Mutating a minibinder against a Streptococcus NUDIX hydrolase

The surface that this 84-residue minibinder covers on a Streptococcus NUDIX hydrolase has two parts. One is a glutamate-rich helix with an exposed methionine and its neighboring loops. The other is a set of strands bearing arginines and aromatic rings. Every structure and binding outcome here is computed, and none has been measured.

Target sequence: MANNDFRHERNKTVFGVRGSAIIIENNQLLTYYNEEKKTYYLPGGAIEIGESTKEAIKREVMEELGIACQVSDLLFVVENEFSLSKKNFHNIEFHYAVTLLESAPNDIFEDGNLPIKWLAINDLASYNLNPGFLKEALLHPQTTLQHIVNLNKKQ

Starting binder: MRLSRRDRRRAEREFERRYRRFLRLAREGNLREVGRAASDAMVHAYENGLDEEYKGERAETRRIVRDVRRRAGGRYRDEYDRYN

A model of the two together, with the target as the first chain:
């Protein structure tokens, strides 16, 4: 089996566990841009069964950027529900602080699918960044883990 | 961190084992295993102060992982992966 994601779909609901990398350099957040939806989002992906969340984030950053990284603090645990394309999504998400071990290029297409965009932390409110809590949370960082709940939101 | 000569040689041999494993998995095209193996090798080099010594392998790793990703799916991630 080539795919062992901690992810399942039942009756148009997709649910599982995801990891996300919060990569900040020079007061800018590394994101990818989805041109179709006009949204920005973080590096990351589904946790594989049997894999720790830190291991998953190291793997996902390598898969997506081709760059090794160090994963440090768990910054947010997120209960995130949303709808997209006639499906419901319900995730438990682990957002870690991540340091890249070499510089990523600014504003290039990764495989032509996921253009990299660095967004200034002070300007996040002006972007359609998902998940939305990041806009305020990253402007006012805390020294302890925050539990974020984004459930029953209007679609 | 600086290593003794013996410890440096041991770290170099371990890097080379990890790197050979990565290259083998890359030929098989399993992106998940390739991503793990590449990360294992490059993080090891960094943690043992070998980063400059193996900078060529680091650059090659970036190219190889990109190529495996292209071949394994060669395609966009689904909506679940792109929404986050």
């Amino acid at each position: 089996m080539a795919n062992n994601d901690f992810r399942h779909e039942r009756n148009k609901t997709v649910f599982g566990v995801r990891g996300s990398a919060i990569i900040i350099e020079n007061n800018q957040l590394l994101t990818y841009y989805n041109e179709e939806k006009k949204t920005y989002y973080l590096p990351g992906g589904a946790i594989e069964i049997g894999e720790s969340t830190k291991e998953a984030i190291k793997r996902e950053v390598m898969e997506e950027l081709g760059i090794a990284c160090q994963v440090s603090d768990l910054l947010f645990v997120v209960e995130n529900e949303f709808s997209l394309s006639k499906k419901n999504f319900h995730n438990i998400e682990f957002h870690y602080a991540v340091t890249l071990l070499e510089s990523a290029p600014n504003d290039i297409f990764e495989d032509g699918n996921l253009p990299i965009k660095w967004l200034a932390i002070n300007d996040l409110a002006s972007y359609n960044l998902n998940p939305g809590f990041l806009k305020e949370a990253l402007l006012h960082p805390q020294t302890t883990l925050q539990h974020i709940v984004n459930l029953n939101k209007k679609q | 961190m600086r290593l003794s000569r013996r410890d440096r040689r041991r770290a170099e041999r371990e890097f080379e084992r990890r790197y050979r494993r990565f290259l083998r998995l890359a030929r098989e095209g399993n992106l998940r295993e390739v991503g793990r193996a590449a990360s294992d090798a490059m993080v090891h080099a960094y943690e043992n102060g070998l980063d400059e010594e193996y900078k060529g392998e680091r650059a090659e790793t970036r190219r190889i992982v990109r190529d495996v990703r292209r071949r394994a799916g060669g395609r966009y991630r689904d909506e679940y992966d792109r929404y986050n």

At the start, the binder's second and third helices lie against the target helix. Binder A38, T61 and V65 touch target M62, while binder R32, R36, R58 and R69 pair with surrounding acidic residues. The binder's C-terminal tail runs across the strands, near target R7 and R18. Each trial mutates the incumbent, the best design so far, and is judged against it. Mutations always refer to the binder.

Trial 1 is Y46F, which is likely neutral for binding relative to the incumbent. On the second helix, the tyrosine rests against target Q70 and L101, and phenylalanine keeps only L101. Elsewhere, binder Y76 gains a hydrogen bond to target E63. The hydroxyl at position 46 appears dispensable, and the starting design remains the incumbent.

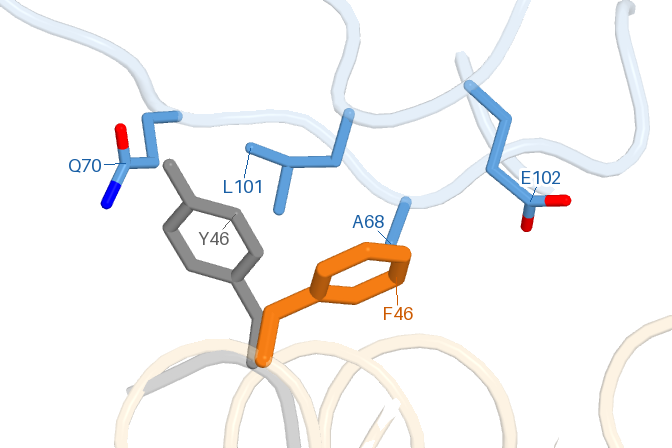
Y46F, with the old side chain in gray, the new one in orange, and target A68, Q70, L101 and E102 in blue. Here and below, any dashes link polar atoms that lie close in one sampled model; the text counts only contacts that most of the models share.

Trial 2 is V43T+Y46F+D81L+Y83D, and the predicted outcome is a gain of affinity. The binder settles into a different pose. In the tail, D81 had salt bridges to target R7 and R18, whereas leucine lies against target Y41, E110 and L114. Binder D78 switches from target R7 to R18, so that arginine still has a partner. Position 83 trades aromatic packing on target F82, L84 and N130 for a salt bridge to target K37, although the like-charged target E36 is close.

On the second helix, position 43 stays peripheral, F46 touches target A68 and L101, and binder M42 reaches target M62 as binder T61 leaves it. A better-fitting tail is a plausible explanation, but no single mutation can take the credit. All four are carried forward.

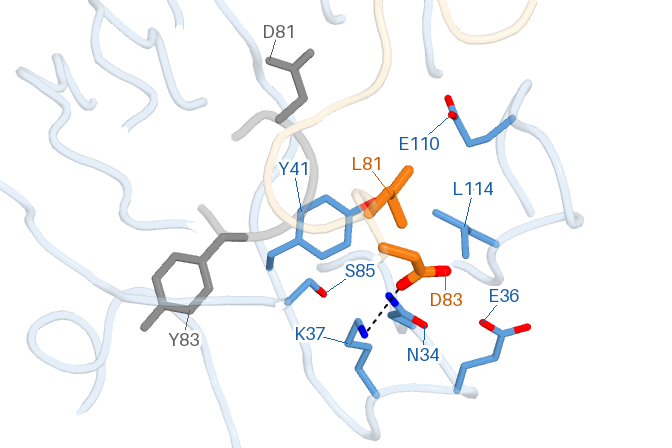
D81L and Y83D near target E36, K37, Y41, E110 and L114, with the old binder laid onto the new pose.

In trial 3, R69Y+R75Y+E79A+N84F is expected to weaken binding greatly. Binder R69, on the third helix, exchanges a salt bridge to target E110 and a hydrogen bond to the target F109 backbone for tyrosine contacts with target E63. In the tail, alanine cannot replace the bonds from E79 to target R7 and N91, and position 75 leaves target M1. The new F84 finds target Y41 and F82, but the pose moves, and that packing apparently cannot repay the lost polar contacts. The incumbent stays.

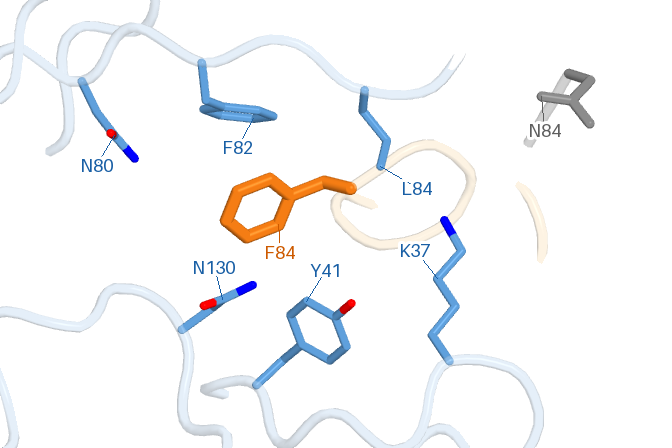
N84F near target Y41, F82 and N130, with the old binder laid onto the new pose.

Trial 4, D83V, lowers predicted affinity. Valine touches target L84 but gives up the salt bridge to target K37, and nearby binder Y80 and L81 lose contact with target Y41 and L114, respectively. This single mutation suggests that the aspartate helps seat the tail despite its acidic neighbor on the target. D83 is retained.

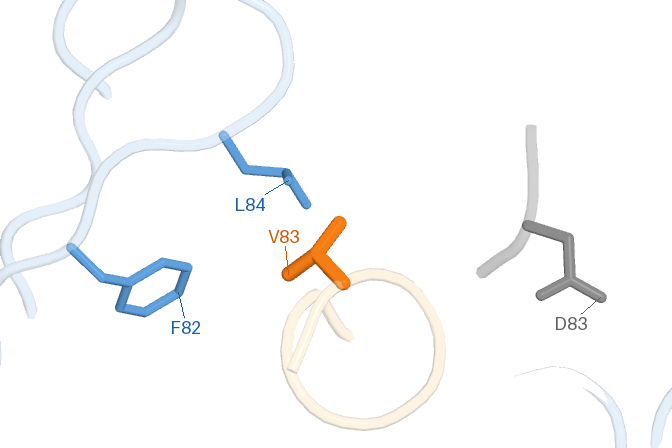
D83V beside target F82 and L84, with the old binder laid onto the new pose.

Trial 5, L31K+R69N+E79D+D83W, is likely very detrimental to binding. Lysine only grazes target E63, where L31 was packed. Asparagine bonds to the backbone of that glutamate, replacing the reach of R69 to target F109 and E110. Tryptophan meets target F89 at the cost of the bridge to target K37. D79 keeps its charge yet hardly reaches target R7 in the altered pose, hinting that length matters too. None of these is kept.

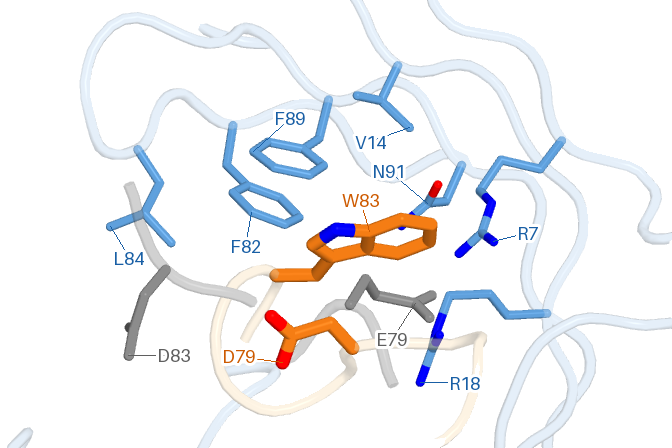
D83W and E79D near target R7, R18, F89 and N91, with the old binder laid onto the new pose.

Trial 6 is A38L+R62K+R69Y+D83N, and the predicted outcome is a large loss of affinity. In the incumbent, A38 touches target M62, R62 lies along target G66 and I67, and R69 and D83 both form salt bridges. The variant cannot be placed reliably, so its contacts are unknown. Crowding at position 38 and lost charge pairs are both possible causes. The variant is set aside.

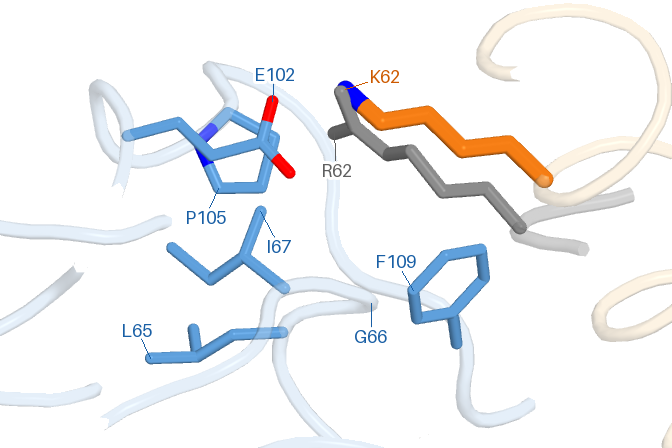
R62K with target G66, I67, E102 and F109.

In trial 7, the modelled effect of R66I is to weaken binding. Both side chains touch target F109 from the third helix, so the local contacts do not explain the loss. The binder does shift, separating its E79 from target F89 and its L81 from target L114. A helix mutation can apparently be felt in the tail, and R66 stays.

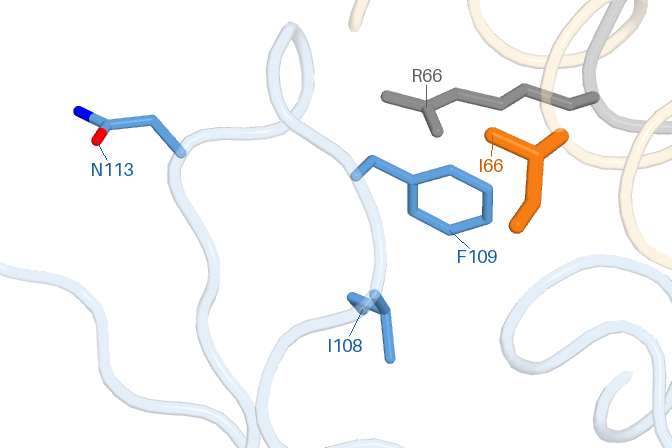
R66I beside target I108, F109 and N113.

Trial 8, E47L, improves predicted affinity. The glutamate on the second helix has no consistent partner, whereas leucine packs against target Q70. Leucine suits a helix and can cover the nonpolar part of a glutamine side chain, so it probably extends the patch beside binder F46. Removing a negative charge near an acidic surface may also help. This design becomes the incumbent.

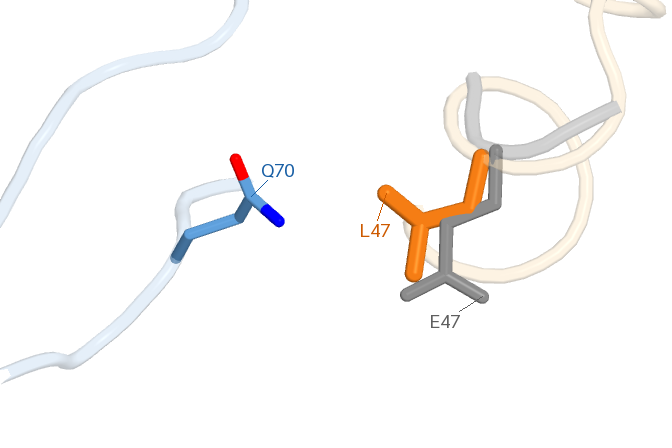
E47L beside target Q70.

Trial 9, E79P, is likely detrimental to binding relative to the new incumbent. There, the tail's E79 pairs with target R7 and R18, hydrogen bonds to target N91, and lies against target F82 and F89. Proline replaces all this with a contact to target Y41. It has no carboxylate and restricts the backbone, either of which could account for the loss. E79 is retained.

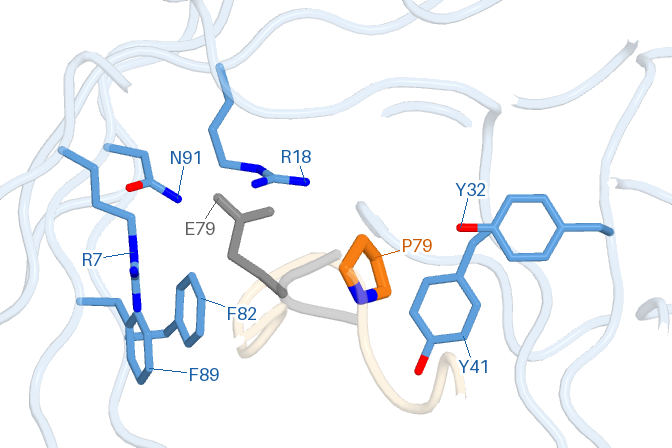
E79P among target R7, R18, Y41, F82, F89 and N91.

Trial 10 is L31K+R32E+R62S+R69Y, and the predicted outcome is a large loss of affinity. No dependable arrangement of the complex emerges. Binder R32 had been pairing with target D5, E60 and E63, so glutamate there would probably be repelled. The other mutations also replace residues touching target E63, G66 and E110, so the blame cannot be apportioned. The incumbent stands.

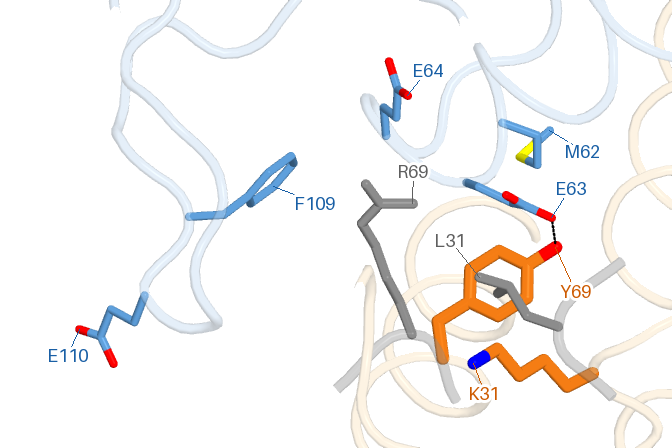
R69Y and L31K with target M62, E63, E64, F109 and E110.

In trial 11, R58V+Y76L+E79R+L81F is expected to weaken binding greatly. Position 58 loses its salt bridge to target E102, and position 76 leaves target N3 and D5. With its charge reversed, residue 79 abandons the target arginines for target E60 and E64. Phenylalanine at 81 keeps only target Y41 of the leucine's partners. New salt bridges in a displaced pose need not make up for old contacts, and the variant is dropped.

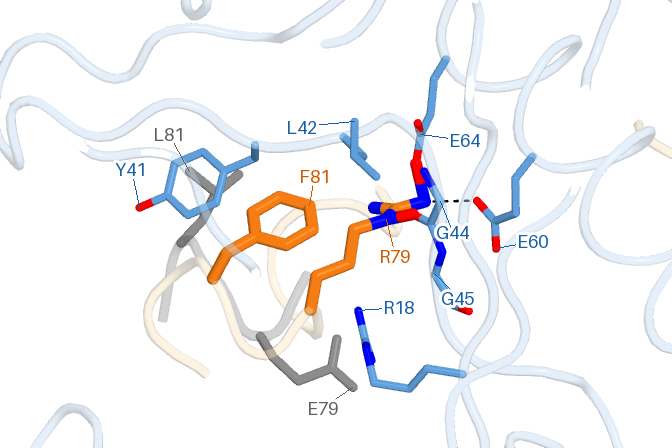
E79R and L81F near target R18, Y41, E60 and E64.

Trial 12, R75D, sharply lowers predicted affinity. The arginine sits early in the tail and makes a backbone hydrogen bond to target N3, while aspartate makes no lasting contact. The binder moves, and its R69 and R70 lose contacts with target F109. A backbone bond does not itself require arginine, so the side chain may act indirectly, through charge or the path of the loop. R75 stays.

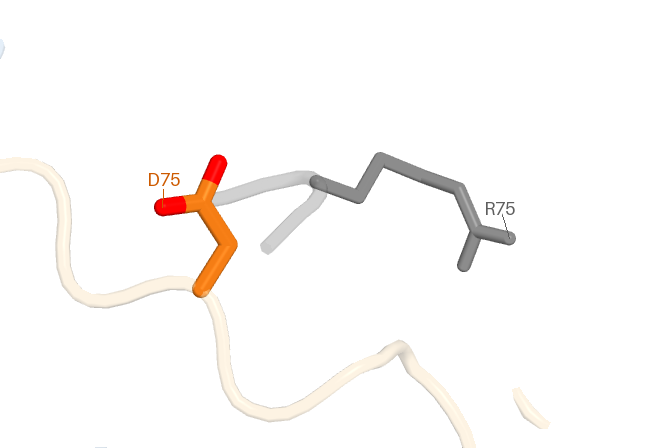
R75D, with the old binder laid onto the new pose and no target residue close enough to draw.

Trial 13, R58S, is likely very detrimental to binding. The arginine links the third helix to target E102 through a salt bridge, and with serine the binder has no well-defined placement. Serine is short, uncharged and less favorable in a helix, so it may both remove an anchor and loosen the structure behind it. R58 is retained.

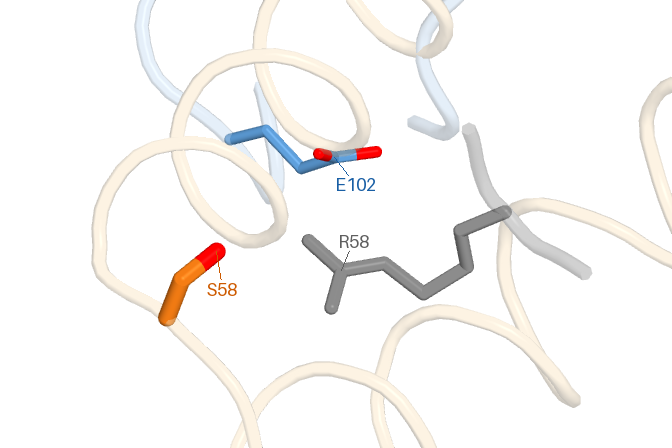
R58S beside target E102, with the variant laid onto the earlier design's pose.

Trial 14 is R58I+R75E+E79P+D83L, and the predicted outcome is a loss of affinity. Positions 58 and 79 lose their target partners, E75 only brushes target M1 and N3, and L83 scarcely reaches target K37. Yet the loss is smaller than for R58S or R75D alone, so neither of those results looks like a simple matter of charge. The changed pose may compensate, as binder L47 meets target L101 and binder R62 bonds to the target G66 backbone. The incumbent is unchanged.

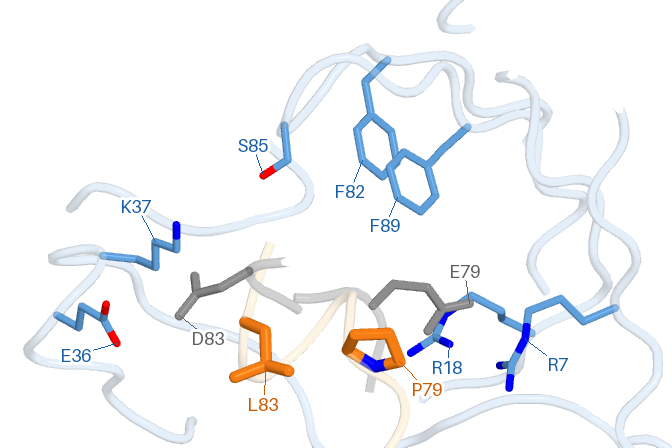
E79P and D83L near target R7, R18, E36, K37 and F89.

In trial 15, the modelled effect of N30I is to weaken binding greatly. Binder N30 has no regular contact with the target, and the variant cannot be positioned with confidence, so contacts offer no explanation. The residue lies in the loop just before the second helix, where asparagine often caps a helix or supports a turn. Isoleucine may disturb that geometry, and it is not kept.

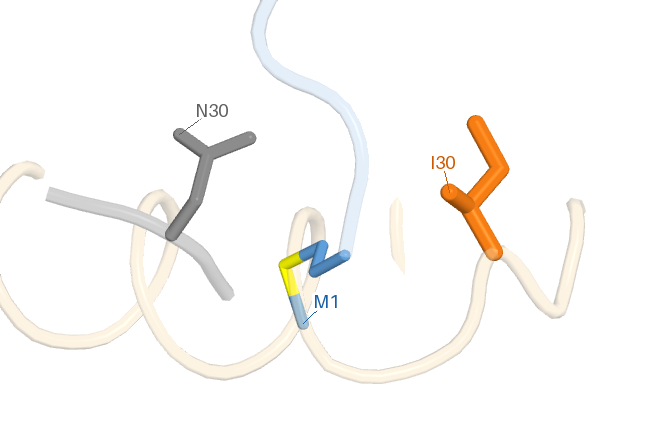
N30I near target M1, with the variant laid onto the earlier design's pose.

Trial 16, R32Y+S39I+R75Y+R82W, sharply lowers predicted affinity. Tyrosine cannot reproduce the salt bridges of binder R32, and isoleucine may be too bulky where S39 meets target K58 and M62. Position 75 loses its arginine near target N3, and any relief from removing the charge of R82 beside target R7 is evidently insufficient. Without a trustworthy pose these explanations remain guesses, and the incumbent stays.

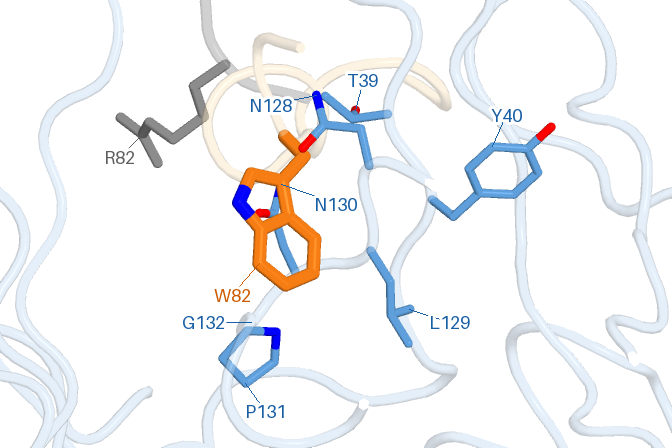
R82W near target Y40, N130 and P131, with the variant laid onto the earlier design's pose.

The best design overall is the one from trial 8, which carries V43T+Y46F+E47L+D81L+Y83D. It is predicted to bind far better than the start, with a confidently modelled interface.

Final binder: MRLSRRDRRRAEREFERRYRRFLRLAREGNLREVGRAASDAMTHAFLNGLDEEYKGERAETRRIVRDVRRRAGGRYRDEYLRDN

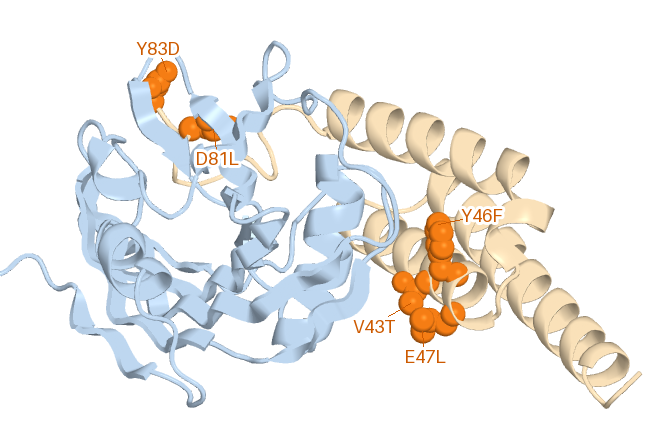
The final complex, with the target in pale blue, the binder in pale orange, and side chains that differ from the start as orange spheres.

Against the target's acidic face, the predictions favor long, positive binder side chains: R32 for target D5, E60 and E63, R36 for target E48 and E51, R58 for target E102, and R69 for target E110. Of these, only R58 is tested alone. Between them, binder A38, S39, M42 and V65 enclose target M62 with small or nonpolar side chains. At the edge, either aromatic ring tried serves at binder position 46, and leucine is favored over glutamate at 47, beside target Q70.

In the binder's tail, the predictions favor glutamate at 79 for target R7 and R18, and aspartate at 83 for target K37. Between these, binder Y80 and L81 supply aromatic and nonpolar packing around target Y41. The predictions argue against removing or reversing these paired charges, placing proline at 79, or placing aspartate at 75. They also favor keeping binder N30, which appears to matter without any steady contact with the target.